Target, a cupin domain-containing protein from Bacteroidota: MNIAKEITFNVDKPFVLPIRKTETVHIFALGLLKEQIFAKHKTQIPALLVVLQGSILFRINSEEIRLAALDTYQIPIDTEHDVTGLDEENIFMITKEKA

Starting antibody Fv, with heavy chain (HC) and light chain (LC) each numbered sequentially: VH: QVQLVQSGAEVKKTGSSVKVSCKASGYIFLLLNIHWVRQAPGQALEWMGHFNPLKDTAKYNDKFKGRVTLTVDRSMSTAYMELSSLRSEDTAMYYCKTDITLLSYWGQGTMVTVSS VL: DIVMTQSPDSLAVSLGERATINCKSSQSLVNKYSKRDLLTWYQQKPGQPPKLLIYWASTRASGVPDRFSGSGSGTDFTLTISSLQAEDVAVYYCQNSRSKPYTFGQGTKVEIK

All structures are computed, and changes in binding reflect a model's prediction of each interface rather than measurement.

## Mutant 1

What happens with HC L to I at position 30, HC T to N at 101 and LC Y to H at 33? HC L30 makes a backbone hydrogen bond to target Q53, HC T101 has no steady contact, and LC Y33 touches target V11, E35 and Q36.

Result: The mutant is predicted to strengthen binding and becomes the template. HC I30 keeps the bond, while HC N101 hydrogen-bonds to target S55 and meets R66 and A68. These gains may outweigh the packing lost at LC H33.

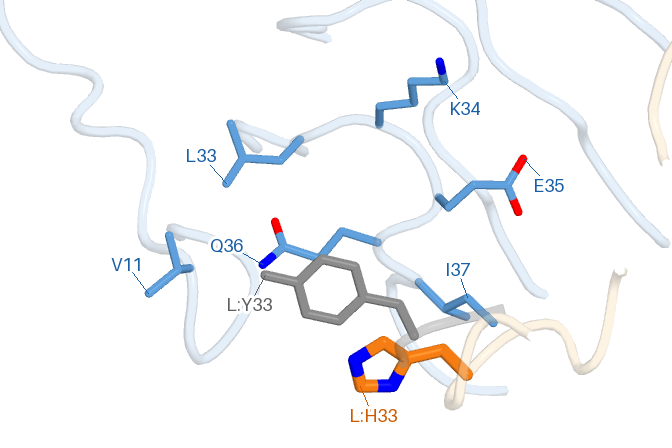
LC Y to H at 33 near target V11, E35 and I37, with the old side chain gray, the new orange and the target blue. Dashes in these pictures mark polar contacts in a single prediction; a bond that most other predictions lack is treated as absent in the text.

## Mutant 2

HC H50 contacts target E88, HC N52 hydrogen-bonds to Q53 and E89, and LC S34 to E35. What if they become T, D and N, respectively?

Result: Affinity is expected to fall sharply, and no reliable pose emerges. HC D52 may repel target E89.

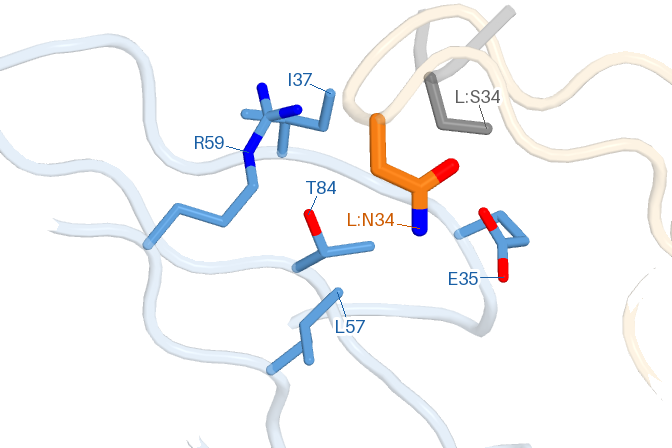
LC S to N at 34, overlaid on the template's pose near target E35.

## Mutant 3

How do HC I to K at 28, HC L to V at 32 and LC S to Y at 34 fare? The originals graze target L70, contact G54 and hydrogen-bond to E35, respectively.

Result: Predicted binding is essentially unchanged, and the template stays. LC Y34 adds packing against target L57 and T84, perhaps offsetting HC N101's lost bonds to S55.

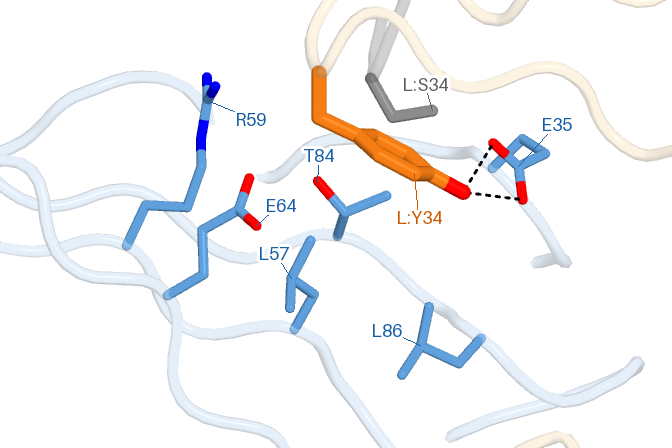
LC S to Y at 34 near target E35, L57 and T84, with the template overlaid on the new pose.

## Mutant 4

What follows from HC N to D at 33, HC L to F at 54 and LC Y to V at 102? HC N33 touches target D87 and E88, HC L54 meets A4 and Q53, and LC Y102 hydrogen-bonds to E88.

Result: These substitutions are predicted to weaken binding greatly, leaving no dependable pose. Adding an acid near target E88 while removing a hydroxyl partner could be responsible.

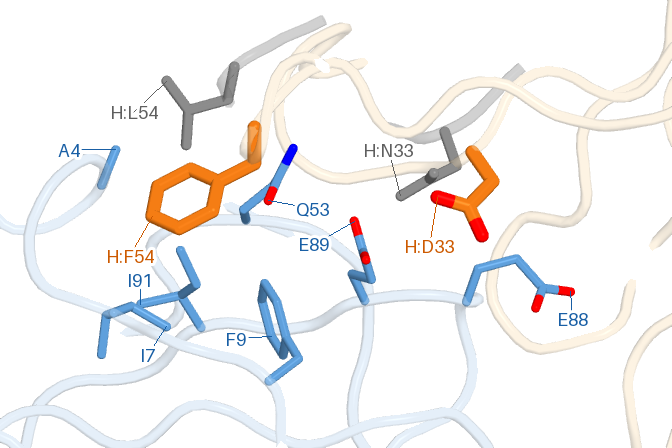
HC L to F at 54 and N to D at 33, overlaid on the template's pose near target Q53 and E88.

## Mutant 5

What about HC I to Y at 30, HC L to A at 31 and LC W to G at 56? HC I30 bonds to target Q53, HC L31 touches G54, A69 and L70, and LC W56 contacts E35 and L86.

Result: The set is expected to reduce affinity. Both HC backbone bonds survive, but HC A31 and LC G56 seem too small to preserve the packing.

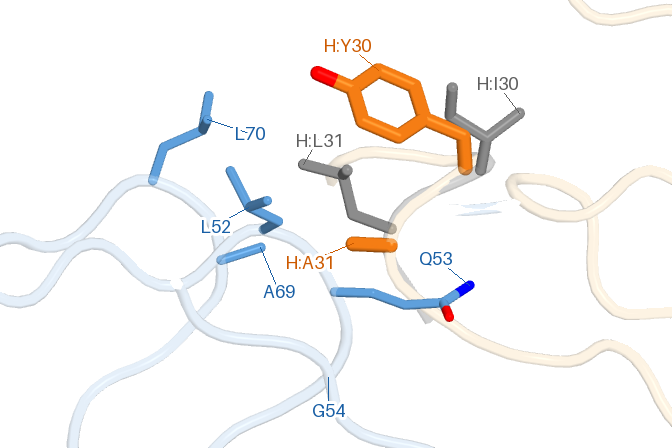
HC L to A at 31 and I to Y at 30 near target Q53, A69 and L70.

## Mutant 6

LC R36 sits near like-charged target R59, LC L38 contacts E35, and LC K100 pairs with E88. What if they become K, I and R, respectively?

Result: Much weaker binding is predicted. LC K36 pairs with target E64, the other two keep their partners, and LC W56 loses its E35 hydrogen bond. These shifts hardly explain so large a drop.

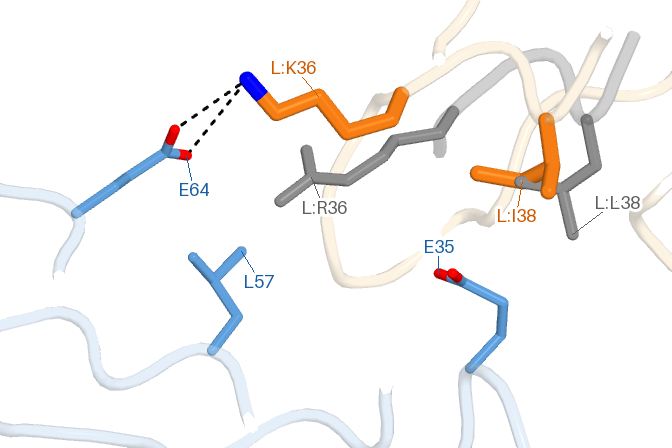
LC R to K at 36 and L to I at 38 near target E35 and E64.

## Mutant 7

How do HC N to F at 33, HC L to I at 102 and LC S to L at 34 compare? The originals contact target D87 and E88, pack against L86, and hydrogen-bond to E35, respectively.

Result: They are expected to reduce affinity substantially. HC F33 meets target E88 and E89, but HC I102 only brushes L86. LC L34 gains packing, yet both it and LC W56 lose hydrogen bonds to target E35, a plausible cost.

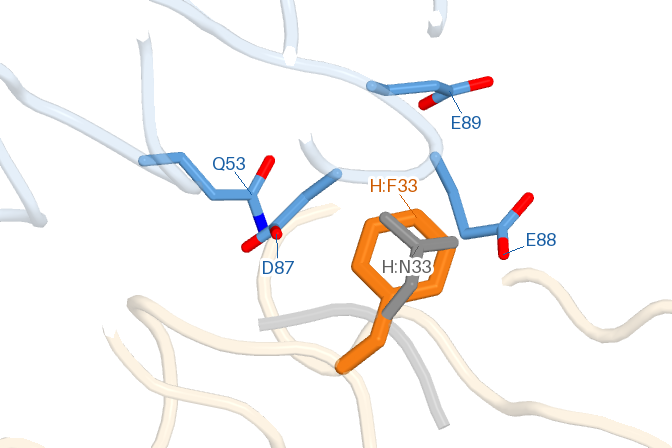
HC N to F at 33 near target D87, E88 and E89.

## Mutant 8

What happens with HC N to I at 33, HC S to T at 104 and LC V to L at 30? Only HC N33 has steady contacts, with target D87 and E88.

Result: This mutant is expected to enhance affinity and becomes the template. HC I33 rests against target E88 and E89, perhaps fitting better than a ring, although HC I30 and L31 lose their backbone bonds. The other two substitutions make no steady contact but could contribute indirectly.

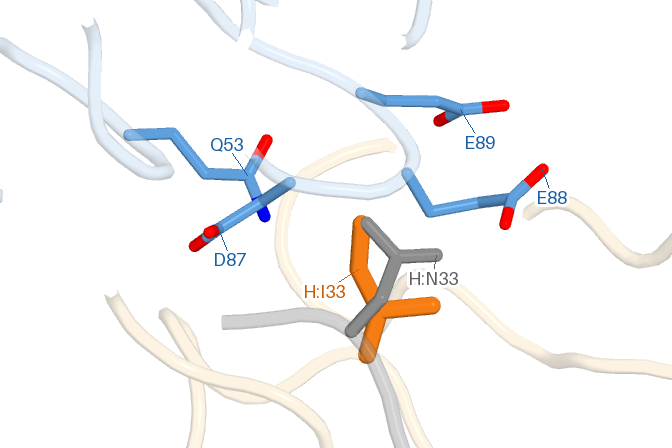
HC N to I at 33 near target D87, E88 and E89.

## Mutant 9

HC H35 contacts target E88, and HC L102 lies against R66 and L86. What do H to Y at 35 and L to A at 102 do?

Result: The pair is predicted to weaken binding markedly. HC Y35 only skims target E88, and HC A102 loses L86, suggesting that shape matters at these sites.

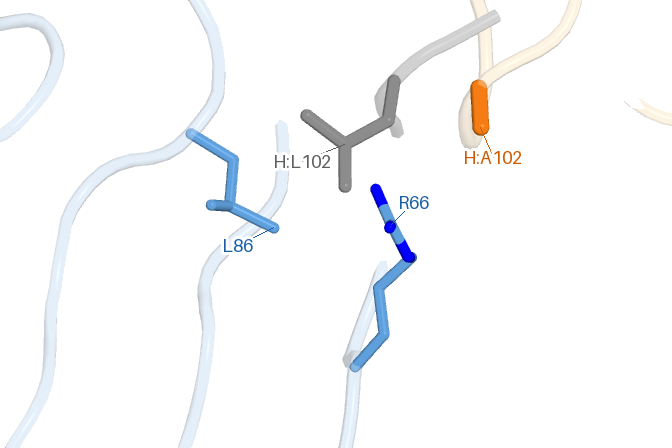
HC L to A at 102 near target R66 and L86.

## Mutant 10

What about HC I to L at 30, LC R to K at 36 and LC S to Y at 97? The originals graze target Q53, form a salt bridge with E35, and make a backbone bond to K34, respectively.

Result: Expected affinity falls. LC K36 trades target E35 for E64, possibly a poorer anchor, and HC L102 loses R66. The other two substitutions preserve their contacts.

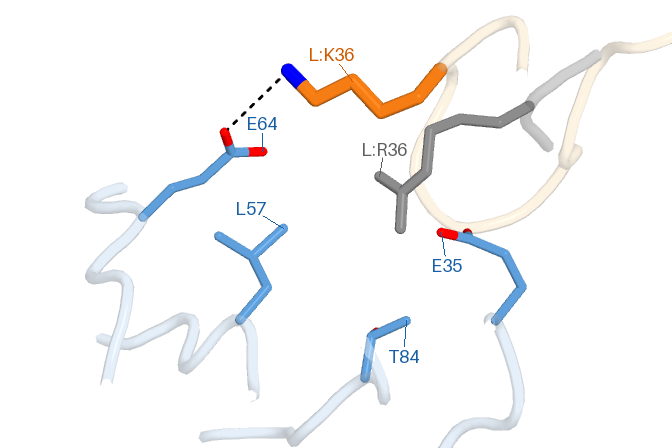
LC R to K at 36 near target E35 and E64.

## Mutant 11

HC L103 has no steady contact, while LC L38 touches target E35. What follows from HC L to E at 103 with LC L to V at 38?

Result: Stronger binding is predicted, making this the template. LC V38 still touches target E35 and HC E103 gains no partner, so contacts do not explain the improvement.

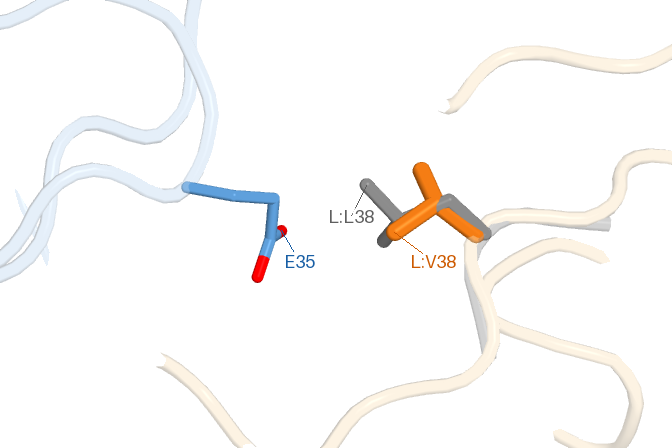
LC L to V at 38 beside target E35.

## Mutant 12

How do HC K to L at 55, LC R to K at 36 and LC Y to R at 102 fare? HC K55 hydrogen-bonds to the target backbone at A4 and I7, LC R36 pairs with E35, and LC Y102 touches K34 and E88.

Result: They are expected to reduce affinity. HC L55 gains hydrophobic packing and LC R102 pairs with target E88. That apparently cannot offset the lost backbone bonds and LC K36's switch to target E64.

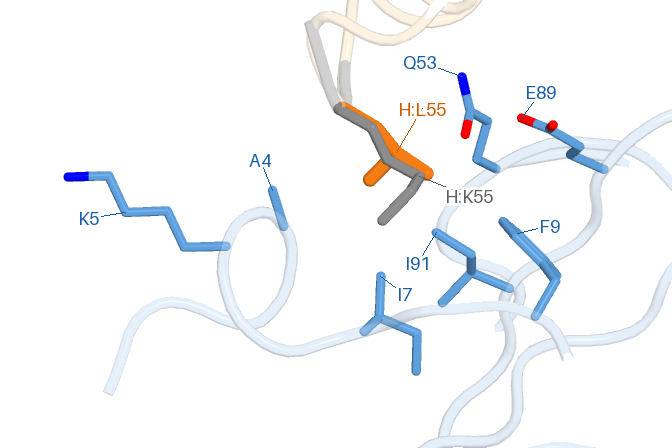
HC K to L at 55 near target A4, I7 and F9.

## Mutant 13

What if HC takes I to L at 28, L to I at 31 and D to E at 99? HC L31 packs against target Q53, while the others graze L70 and D87.

Result: Binding is predicted to weaken. HC I31 swaps packing for a backbone bond to target Q53. Lost contacts elsewhere, including LC S97's bond to target K34, may account for the decline.

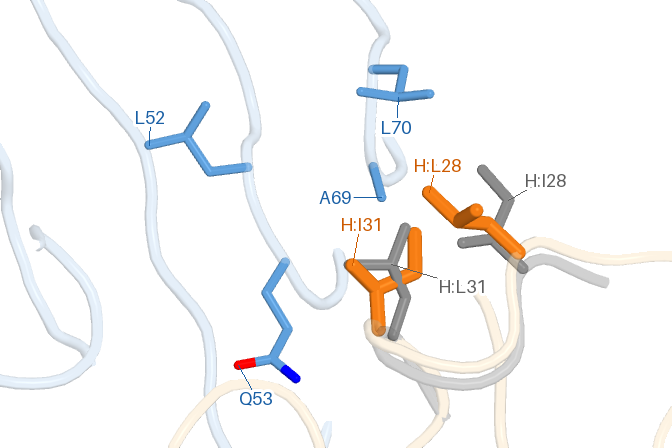
HC L to I at 31 and I to L at 28 near target Q53 and L70.

## Mutant 14

HC I33 touches target E88 and E89, and HC N52 bonds to Q53 and E89. What about I to Y at 33 with N to D at 52?

Result: A steep loss of affinity is expected, with no trustworthy pose. Ring bulk, repulsion from target E89, or both may be responsible.

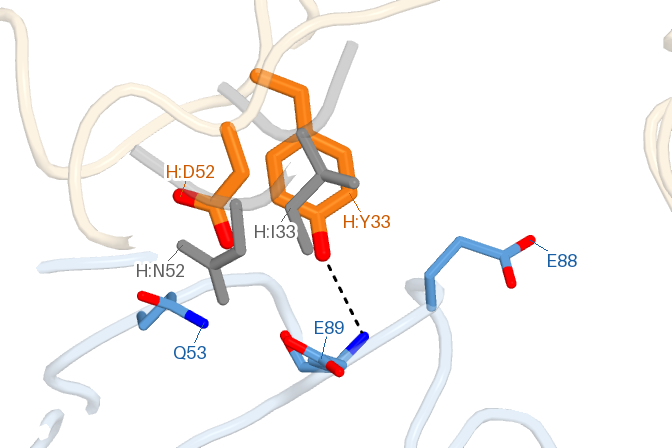
HC I to Y at 33 and N to D at 52 near target Q53, E88 and E89.

## Mutant 15

What happens with HC N to R at 52 and LC S to D at 97? HC N52 hydrogen-bonds to target Q53 and E89, and LC S97's backbone to K34.

Result: The pair is predicted to weaken binding considerably, despite new salt bridges to target E89 and K34. HC R52 loses target Q53, suggesting that asparagine's compact double link matters more than charge.

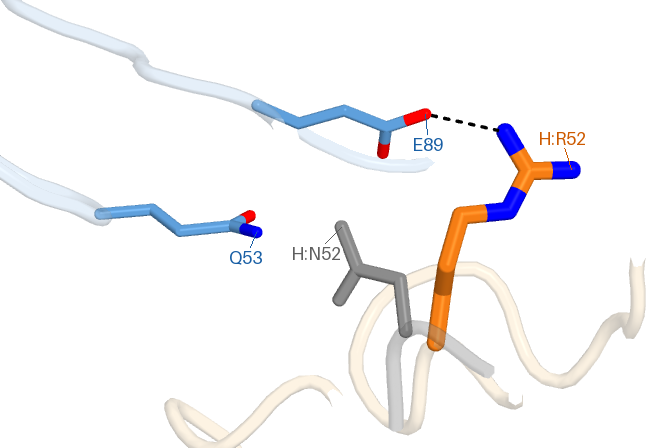
HC N to R at 52 near target Q53 and E89.

## Mutant 16

How do HC L to Y at 54, HC N to I at 101 and LC S to E at 97 compare? The originals touch target A4 and Q53, bond to S55 and D87, and bond to K34, respectively.

Result: Greatly reduced affinity is expected, and the pose is uncertain. As in mutant 4, a ring at HC 54 may crowd the site, though its effect is not isolated.

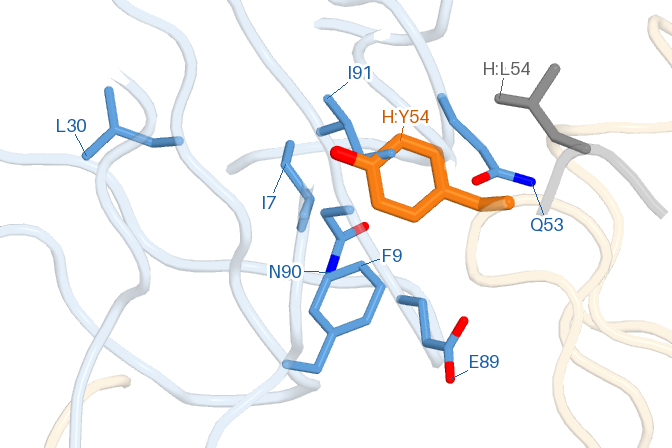
HC L to Y at 54, overlaid on the template's pose near target F9, Q53 and E89.

## What the target favors

Mutant 11, which carries the substitutions of mutants 1 and 8, is the best overall and is predicted to bind far more strongly than the start: VH: QVQLVQSGAEVKKTGSSVKVSCKASGYIFILLIIHWVRQAPGQALEWMGHFNPLKDTAKYNDKFKGRVTLTVDRSMSTAYMELSSLRSEDTAMYYCKTDINLETYWGQGTMVTVSS VL: DIVMTQSPDSLAVSLGERATINCKSSQSLLNKHSKRDVLTWYQQKPGQPPKLLIYWASTRASGVPDRFSGSGSGTDFTLTISSLQAEDVAVYYCQNSRSKPYTFGQGTKVEIK

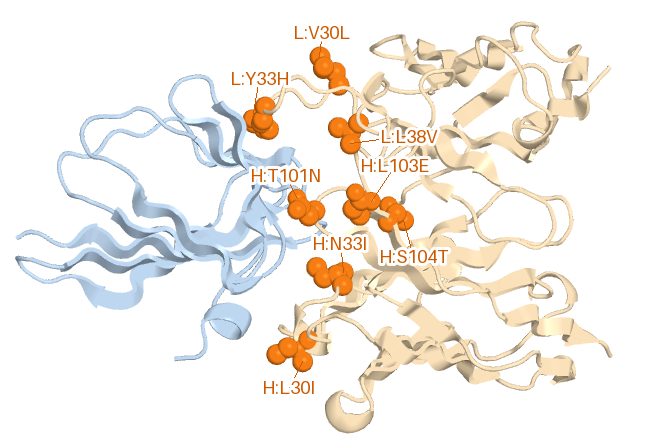
The final complex, with the target pale blue, the binder pale orange and substituted side chains as orange spheres.

The predictions favor surrounding target E88 and E89 with compact, nonpolar HC I33, histidines at HC 35 and 50, neutral HC N52, positive LC K100 and hydroxyl-bearing LC Y102. Target E35 suits LC R36 and hydrogen-bond donors at LC 34 and 56. HC K55 and N101 supply polar anchors, while leucines at HC 31, 54 and 102 provide packing.

Because substitutions came in groups, individual preferences remain inferences. The predictions disfavor rings at HC 33 and 54, charge at HC 52, lysine at LC 36, acids at LC 97, and trimming HC L102 or LC W56. New salt bridges do not guarantee better predicted binding.